# A minibinder against a short-chain dehydrogenase

The starting design is a 78-residue minibinder that lies against a short-chain dehydrogenase from Gammaproteobacteria, mainly through its own helices 4 and 5.

Target: MHILLTGASSGIGRALAVALDAAGHQLSLCGRNPEKLQQTLDQLAHPERHLVRAFCLSDFDAIAEFASSAQERGAVDVLINCAGLNHARGAGHELPKQELDWMLTINCHAPIAMMRAVVPDMLARASGMIVNVLSTVCLFANPNLAGYTASKAALDAYCKVMRKELQPQGVQMLSVYPGGVDTDFRSQQRPEYLSPAQVAEAIVPHLSTKAHVHELVLRPQCESNYS

Starting binder: MSKFRKKLLEALKGKTLEEAMQFLQSQPDKEEVVKTVSIAEGIPLEDEFKAFSLVLSSFVHEKGLDFKDLDEILDKYY

Backbone model:
């Protein structure tokens, strides 16, 4: 398959790129940091097979150009919106507007812009799949995460509507809700959390299933089940 | 905002965003600084990325800087 993947430079996105390359897929990879993208490519068995582009997802013209370039190389069978950020923390009434705006731009508007660029061709072919990597914050509220939660929940609500619109036209949509993931690059490791590889291993089998899998909720054993 | 976060922000006065990151990275007892922020702010213990992201987020806001630049600096160091 041809798979377009955002957030490929680290974390879950890097783990997905490694797993999907090993499975023999053609990838179109993007990420913000070109050095970290190269580190991902250095881990691939067939890096020459793929389109790779470094740009910031706040640049919606670059999103459109990247999606166009990917579609010129072949029909996009799967879009994986895996890019996101979570650096805001604190009381909800203290979150600066500009920080909330930035989180909404990256976590909500950018995935929607990517879907806007890719979905028309999927509809014309009556075939395709969209995977949105969200968070358990959409399901279970936590103090001090109001901005992050709002940004992910906005995309989640958007996806719930789009899933119903696209399904009759042959396009599937999977929402993934990971809990704590150990993406530690230079800070403390959290071995009790899910690894990025474990999250990728859980997602990859659902990309070619005949069933329409709507939601996938993943939590490490150390987190509460449903609170 | 915790007292300790305010103390760190005062120490960052007059610095650029990159200088602020370098200051945090160069702390003589960085692990204890991270632990102190984590306890005060309810962050998982020893999570340097989240602790320093929070301090720098406040710095960016107080100085009227761009949060896109914050993410670029975080990418550079983490």
């Amino acid at each position: 398959m041809h798979i377009l993947l955002t957030g490929a430079s680290s974390g879950i996105g890097r783990a997905l790129a490694v797993a999907l390359d090993a499975a023999g897929h053609q990838l179109s990879l993007c990420g913000r940091n070109p050095e970290k993208l190269q580190q991902t490519l250095d881990q691939l068995a067939h890096p020459e097979r793929h389109l790779v582009r470094a740009f910031c997802l706040s640049d919606f013209d670059a999103i459109a150009e990247f999606a166009s370039s990917a579609q010129e190389r072949g029909a996009v069978d799967v879009l994986i919106n895996c890019a996101g950020l979570n650096h805001a923390r604190g009381a909800g009434h203290e979150l600066p507007k500009q920080e909330l705006d930035w989180m909404l731009t990256i976590n909500c508007h950018a995935p929607i812009a990517m879907m806007r660029a890719v979905v028309p061709d999927m509809l014309a072919r009556a075939s395709g799949m969209i995977v949105n990597v969200l968070s358990t914050v959409c399901l279970f509220a936590n103090p001090n995460l109001a901005g992050y939660t709002a940004s992910k929940a906005a995309l989640d609500a958007y996806c719930k509507v789009m899933r119903k619109e696209l399904q009759p036209q042959g396009v599937q949509m999977l929402s993934v809700y990971p809990g704590g993931v150990d993406t530690d690059f230079r800070s403390q490791q959290r071995p009790e959390y899910l690894s990025p590889a474990q999250v990728a291993e859980a997602i990859v089998p659902h990309l070619s299933t005949k069933a329409h899998v709507h939601e996938l909720v993943l939590r490490p054993q150390c987190e509460s089940n449903y609170s | 905002m915790s007292k300790f976060r305010k103390k760190l922000l005062e120490a960052l006065k007059g610095k650029t965003l990159e200088e602020a990151m370098q200051f945090l990275q160069s702390q003589p007892d960085k692990e204890e600084v991270v632990k102190t922020v984590s306890i005060a702010e309810g962050i998982p213990l020893e999570d340097e990325f989240k602790a320093f992201s929070l301090v720098l987020s406040s710095f960016v806001h107080e100085k009227g800087l761009d949060f896109k630049d914050l993410d670029e600096i975080l990418d550079k160091y983490y």

Helix 4 and the loop before it face the target's His87, Arg89, Ser187 and Gln188. On helix 5, Phe67 rests against the target's Gln98, Glu99 and Trp102, while Asp71 and Asp75 form salt bridges with the target's Arg32.

All structures and outcomes here come from computer prediction, with nothing measured. Each step alters the running best, initially the starting design, and is compared with it.

## The binder's C-terminal end and the approach to helix 4

What follows from leucine in place of Asp75, with glutamate in place of Lys76? The design is predicted to bind worse. Leu75 lies against the target's Lys36 and Phe185 but cannot keep the salt bridge to Arg32, a plausible cost. Position 76 has little contact in either form, though its share cannot be separated.

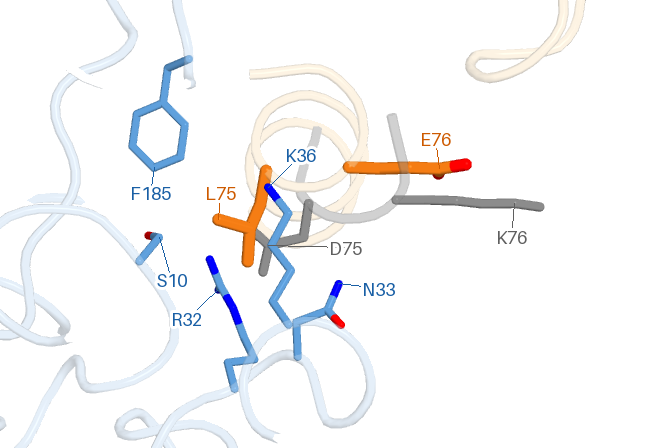
Leucine in place of Asp75 and glutamate in place of Lys76 near target Arg32, Lys36 and Phe185, with old side chains gray, new ones orange and target residues blue. Throughout, dashed lines are the polar contacts of just the one model drawn; a bond that most other predictions lack is treated as absent in the text.

How does tyrosine in place of Glu46 fare alongside aspartate in place of Glu48? The pair ranks about level with the start. Asp48 hydrogen-bonds to the target's Ser187, which Glu48 only leaned on, while Tyr46 loosens the contact with the target's Gln188. The effects may cancel, or both may be small.

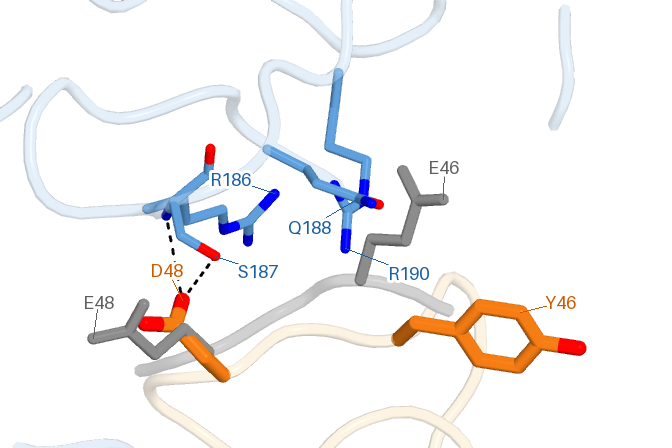
Tyrosine in place of Glu46 and aspartate in place of Glu48, with target Ser187 and Gln188.

What about lysine in place of Gln25 and phenylalanine in place of Tyr78? The prediction hardly moves. Position 25 stays off the interface. Phe78 keeps a backbone hydrogen bond to the target's Lys36 but loses the contacts with Arg186, which therefore seem dispensable.

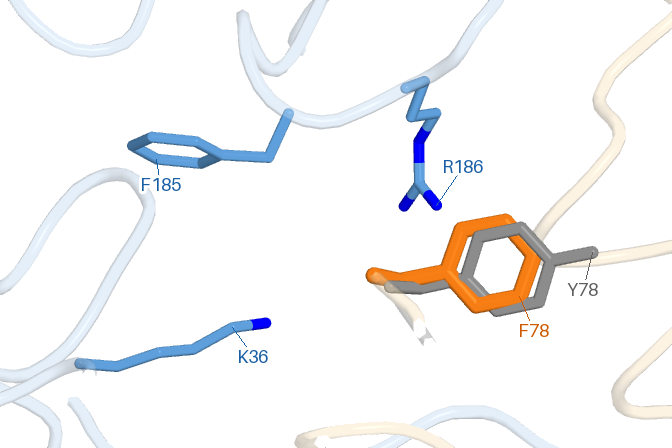
Phenylalanine in place of Tyr78, with target Lys36, Phe185 and Arg186.

## Helix 4 and the target's Arg89

What does asparagine in place of Leu54 do? The modelled interaction gets weaker. Leucine lay against the target's Arg89, whereas asparagine hydrogen-bonds to that residue's backbone. An arginine has a long hydrocarbon stem, and covering it may be worth more than this polar bond.

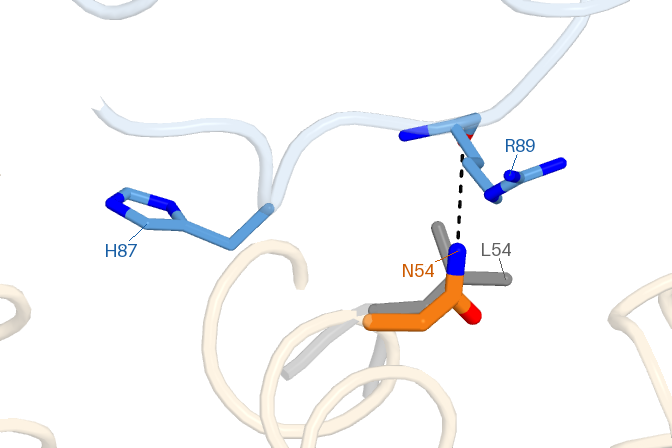
Asparagine in place of Leu54, beside target His87 and Arg89.

And glutamate in place of Leu54? It ranks far lower, and the binder can no longer be placed reliably. Although its charge is opposite to that of the target's Arg89, both polar replacements lose to leucine, suggesting that this spot favors a nonpolar side chain.

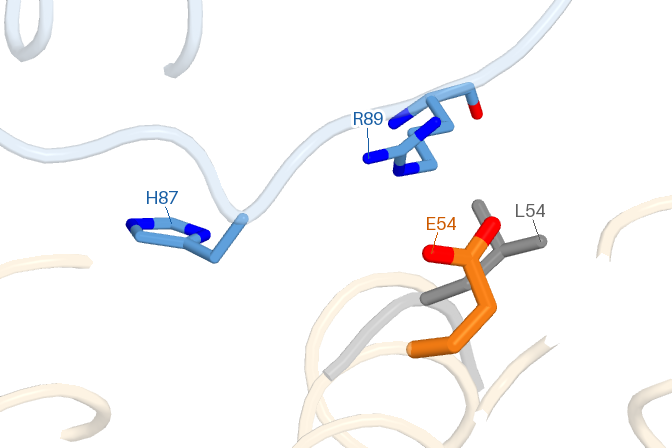
Glutamate in place of Leu54, beside target His87 and Arg89.

What comes of valine in place of Phe49 together with tyrosine in place of Lys50? The design is predicted to bind far better and becomes the running best. Lys50 held a positive charge near the target's Arg89. Tyrosine removes that likely repulsion, lies against the target's His87 and Arg89, and hydrogen-bonds to the latter. Position 49 only grazes the target before and after. Elsewhere, the binder's Arg5 gains a salt bridge to the target's Glu94, and Leu54 leaves Arg89. Tyr50 offers the readier explanation, but neither substitution is tested alone.

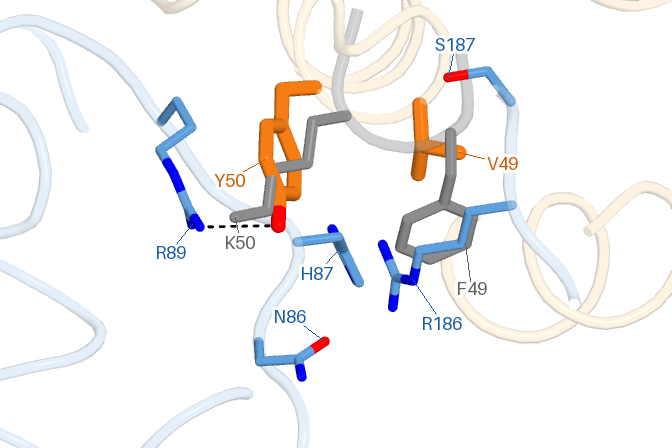
Valine in place of Phe49 and tyrosine in place of Lys50, with target Asn86, His87, Arg89 and Ser187.

How does this new running best respond to glutamine in place of Ile43 and proline in place of Ser57? It falls far behind in the prediction, with no dependable binding arrangement. Ile43 gave nonpolar contact to the target's Arg89, and Ser57 hydrogen-bonded to the target's Glu99. Proline lacks that hydroxyl and tends to disrupt helices, but either substitution could be responsible.

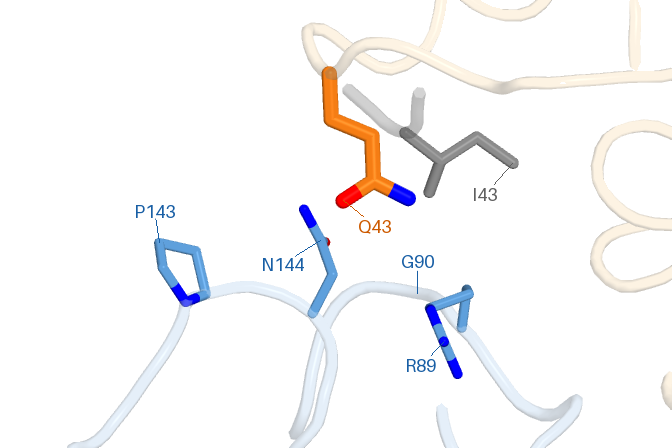
Glutamine in place of Ile43, overlaid on the earlier design's pose, near target Arg89 and Asn144.

## The binder's loops and the contacts with Trp102 and Ser187 on the target

Does aspartate in place of Gly14 matter? The ranking is essentially unchanged. Neither residue makes lasting contact with the target from this loop.

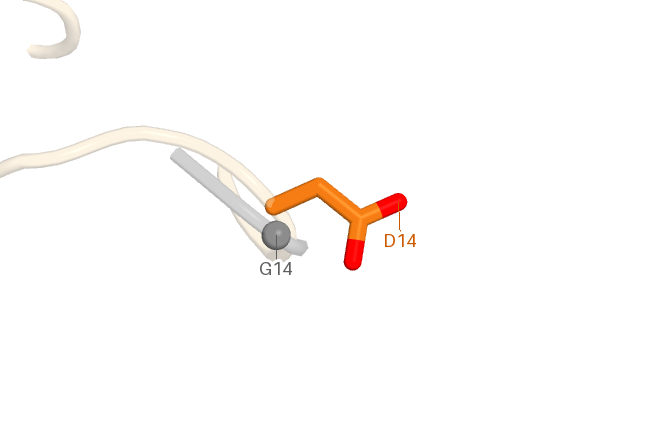
Aspartate in place of Gly14, with no target residue near enough to draw.

What happens with glutamate in place of Asp71? The prediction stays about even, so Asp71 remains. The longer acid gives up the salt bridge to the target's Arg32 and the hydrogen bond to Trp102. It still lies against both and gains a hydrogen bond to the target's His87, which may compensate.

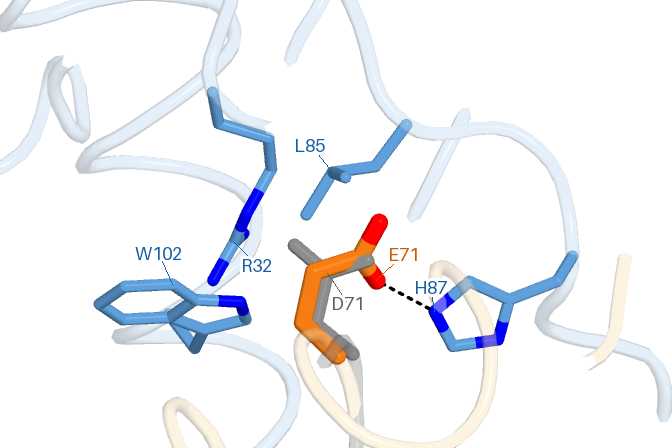
Glutamate in place of Asp71, among target Arg32, Leu85, His87 and Trp102.

What is the effect of aspartate in place of Glu46? The two rank about alike, and Glu46 stays. Glutamate only brushed the target, while aspartate settles against the target's Gln188 with a backbone hydrogen bond. The binder's Asp71 meanwhile loses a backbone hydrogen bond to the target's Arg32.

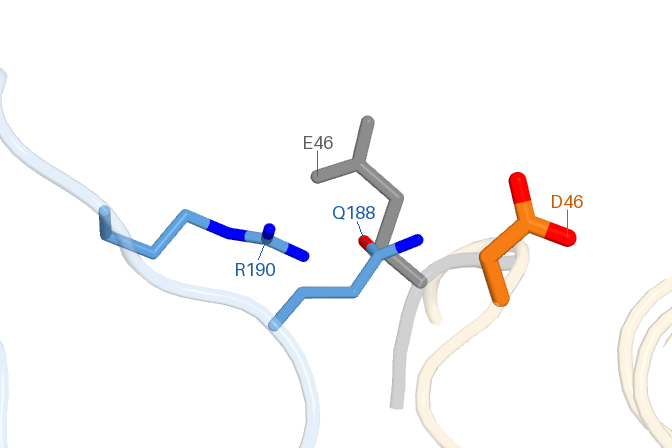
Aspartate in place of Glu46, near target Gln188 and Arg190.

How does aspartate in place of Glu48 fare on its own? It comes out ahead in the prediction and is carried forward. A side-chain hydrogen bond to the target's Ser187 replaces one involving the backbone, suggesting that the shorter acid fits this spot more closely. The neighboring loop also shifts, with the binder's Leu45 replacing Ile43 against the target's Arg89. The earlier neutral result included Tyr46 and preceded Val49 and Tyr50, so context may explain the difference.

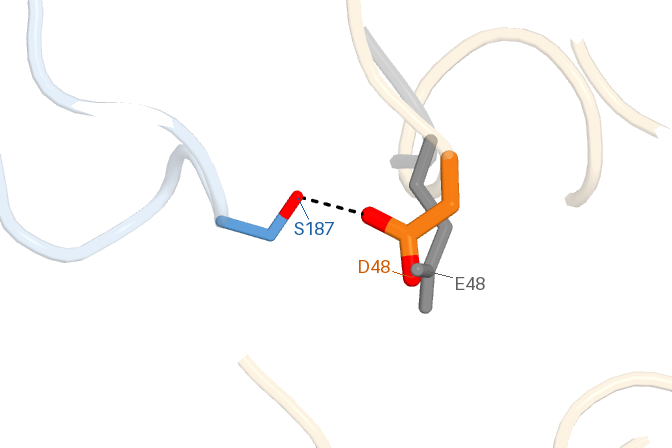
Aspartate in place of Glu48, beside target Ser187.

What results from tryptophan in place of Leu45 and arginine in place of Lys68? The variant scores below the running best. Trp45 loses leucine's contact with the target's Arg89, although the binder's Ile43 returns there. Arg68 keeps contact with the target's Trp102 but not Cys56. Either larger side chain may fit poorly.

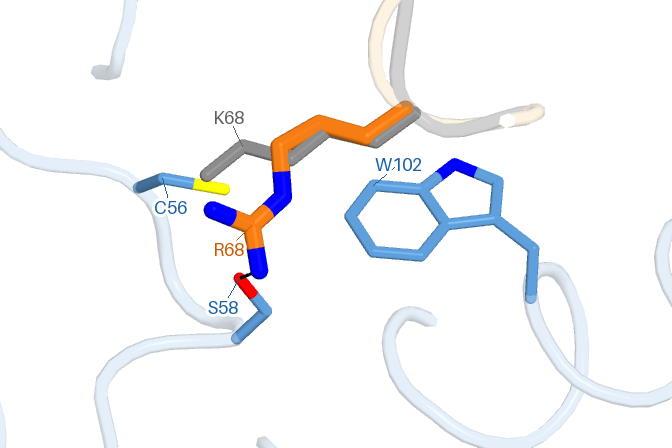
Arginine in place of Lys68, near target Cys56, Ser58 and Trp102.

With Asp48 present, what does aspartate in place of Gly14 do? Again the prediction shows no real difference. The position remains clear of the target, and glycine is kept.

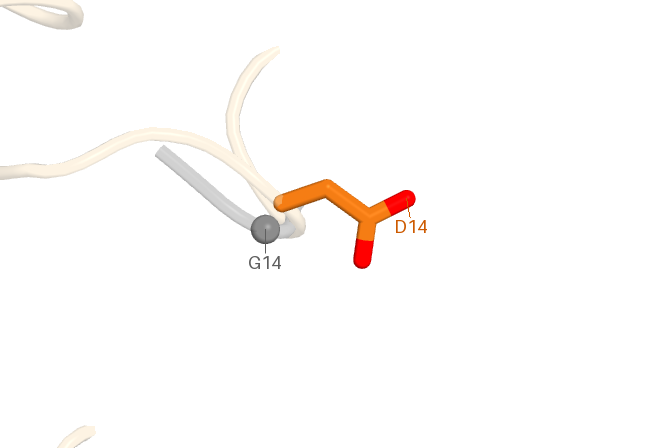
Aspartate in place of Gly14, with no target residue within drawing range.

## Helices 4 and 5 and the binder's N-terminus

How does glutamate in place of Tyr50 compare? It is predicted to bind worse. Glu50 forms salt bridges with the target's Arg89 and Arg186, but both it and the binder's Ser53 lose contact with the target's His87. Since tyrosine outranks the acid, a ring spanning His87 and Arg89 appears more useful than complementary charge.

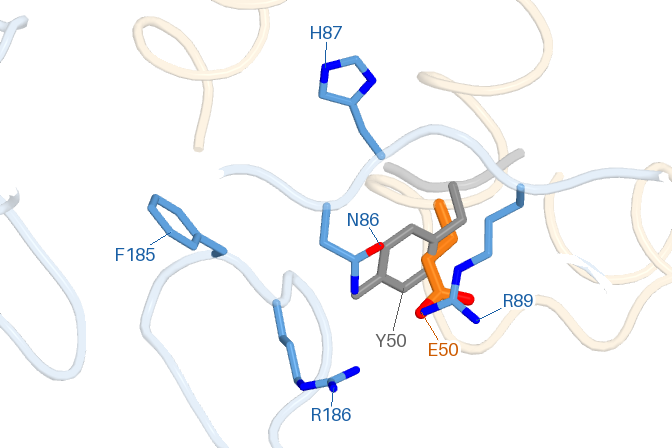
Glutamate in place of Tyr50, among target His87, Arg89 and Arg186.

What if there is aspartate in place of Phe67 and phenylalanine in place of Asp71? The design ranks far lower, and its position on the target becomes uncertain. Phe67 covered the target's Pro96, Gln98, Glu99 and Trp102, where an acid would offer little nonpolar surface and might repel Glu99. A phenyl ring cannot make Asp71's bonds to the target's Arg32 and Trp102. The damage cannot be assigned to one substitution.

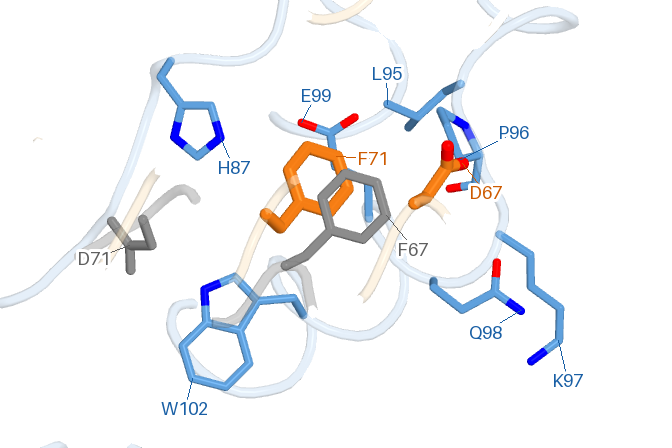
Aspartate in place of Phe67 and phenylalanine in place of Asp71, overlaid on the earlier design's pose, near target His87, Pro96, Glu99 and Trp102.

What does glutamine in place of Asp48 bring? It scores far below the running best, yielding no trustworthy model of the complex. Aspartate hydrogen-bonded to the target's Ser187. Glutamate, as long as glutamine, was tolerated here, so the missing negative charge may matter, though that one bond does not explain so large a drop.

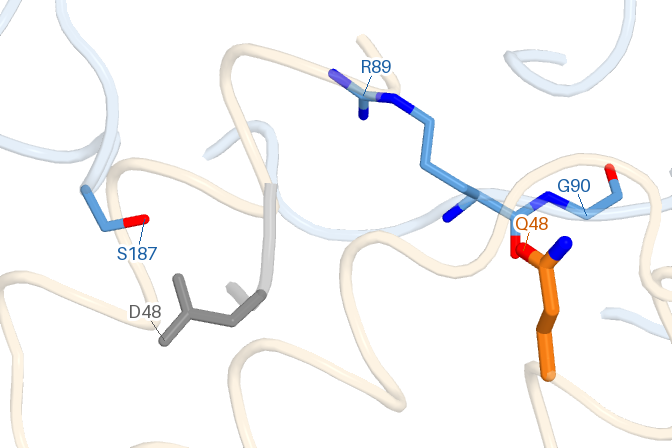
Glutamine in place of Asp48, overlaid on the earlier design's pose, near target Arg89 and Ser187.

What about lysine in place of Met1? The modelled interaction is about as strong as before, and Met1 stays. Methionine only skimmed the target's Glu94, and lysine forms no lasting contact despite its opposite charge.

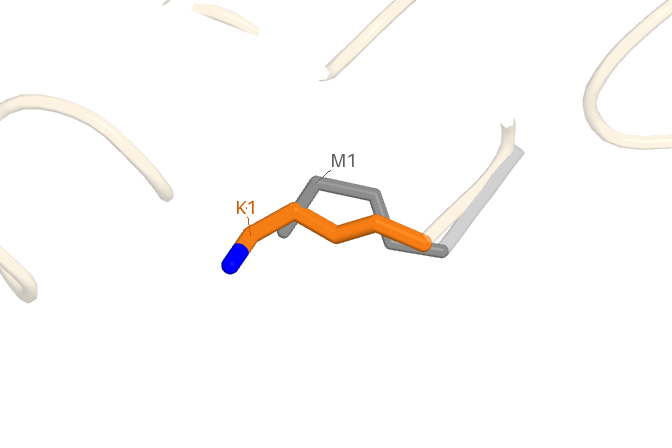
Lysine in place of Met1, with no target residue close enough to show.

## The whole interface

The best design overall carries aspartate in place of Glu48, valine in place of Phe49 and tyrosine in place of Lys50. It is predicted to bind far better than the start, and its interface is modelled with confidence.

Final binder: MSKFRKKLLEALKGKTLEEAMQFLQSQPDKEEVVKTVSIAEGIPLEDDVYAFSLVLSSFVHEKGLDFKDLDEILDKYY

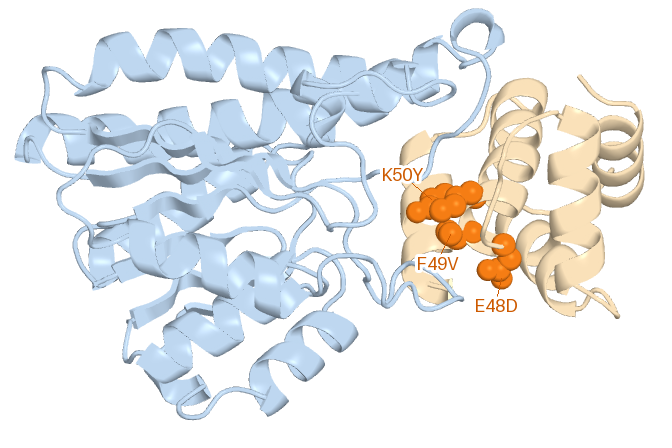
The final complex, with the target pale blue, the binder pale orange and the side chains that differ from the start as orange spheres.

On helix 4, the predictions favor a short acid at binder position 48 for the target's Ser187, and tyrosine at 50, accompanied by valine at 49, across the target's His87 and Arg89. The surroundings of Arg89 seem to suit nonpolar contact better than opposite charge. Glutamine at 48, glutamate at 50, and asparagine or glutamate at 54 are best avoided.

On helix 5, they favor keeping Phe67 against the target's Pro96 and Trp102, an acid at 71, and Asp75 near the target's Arg32. Leu45, Ser57 and Lys68 are also worth retaining, with no proline in mid-helix, although the evidence for these and for Phe67 and Asp75 comes from paired substitutions. Positions 1, 14, 25, 46 and 78 appear tolerant of the replacements tried.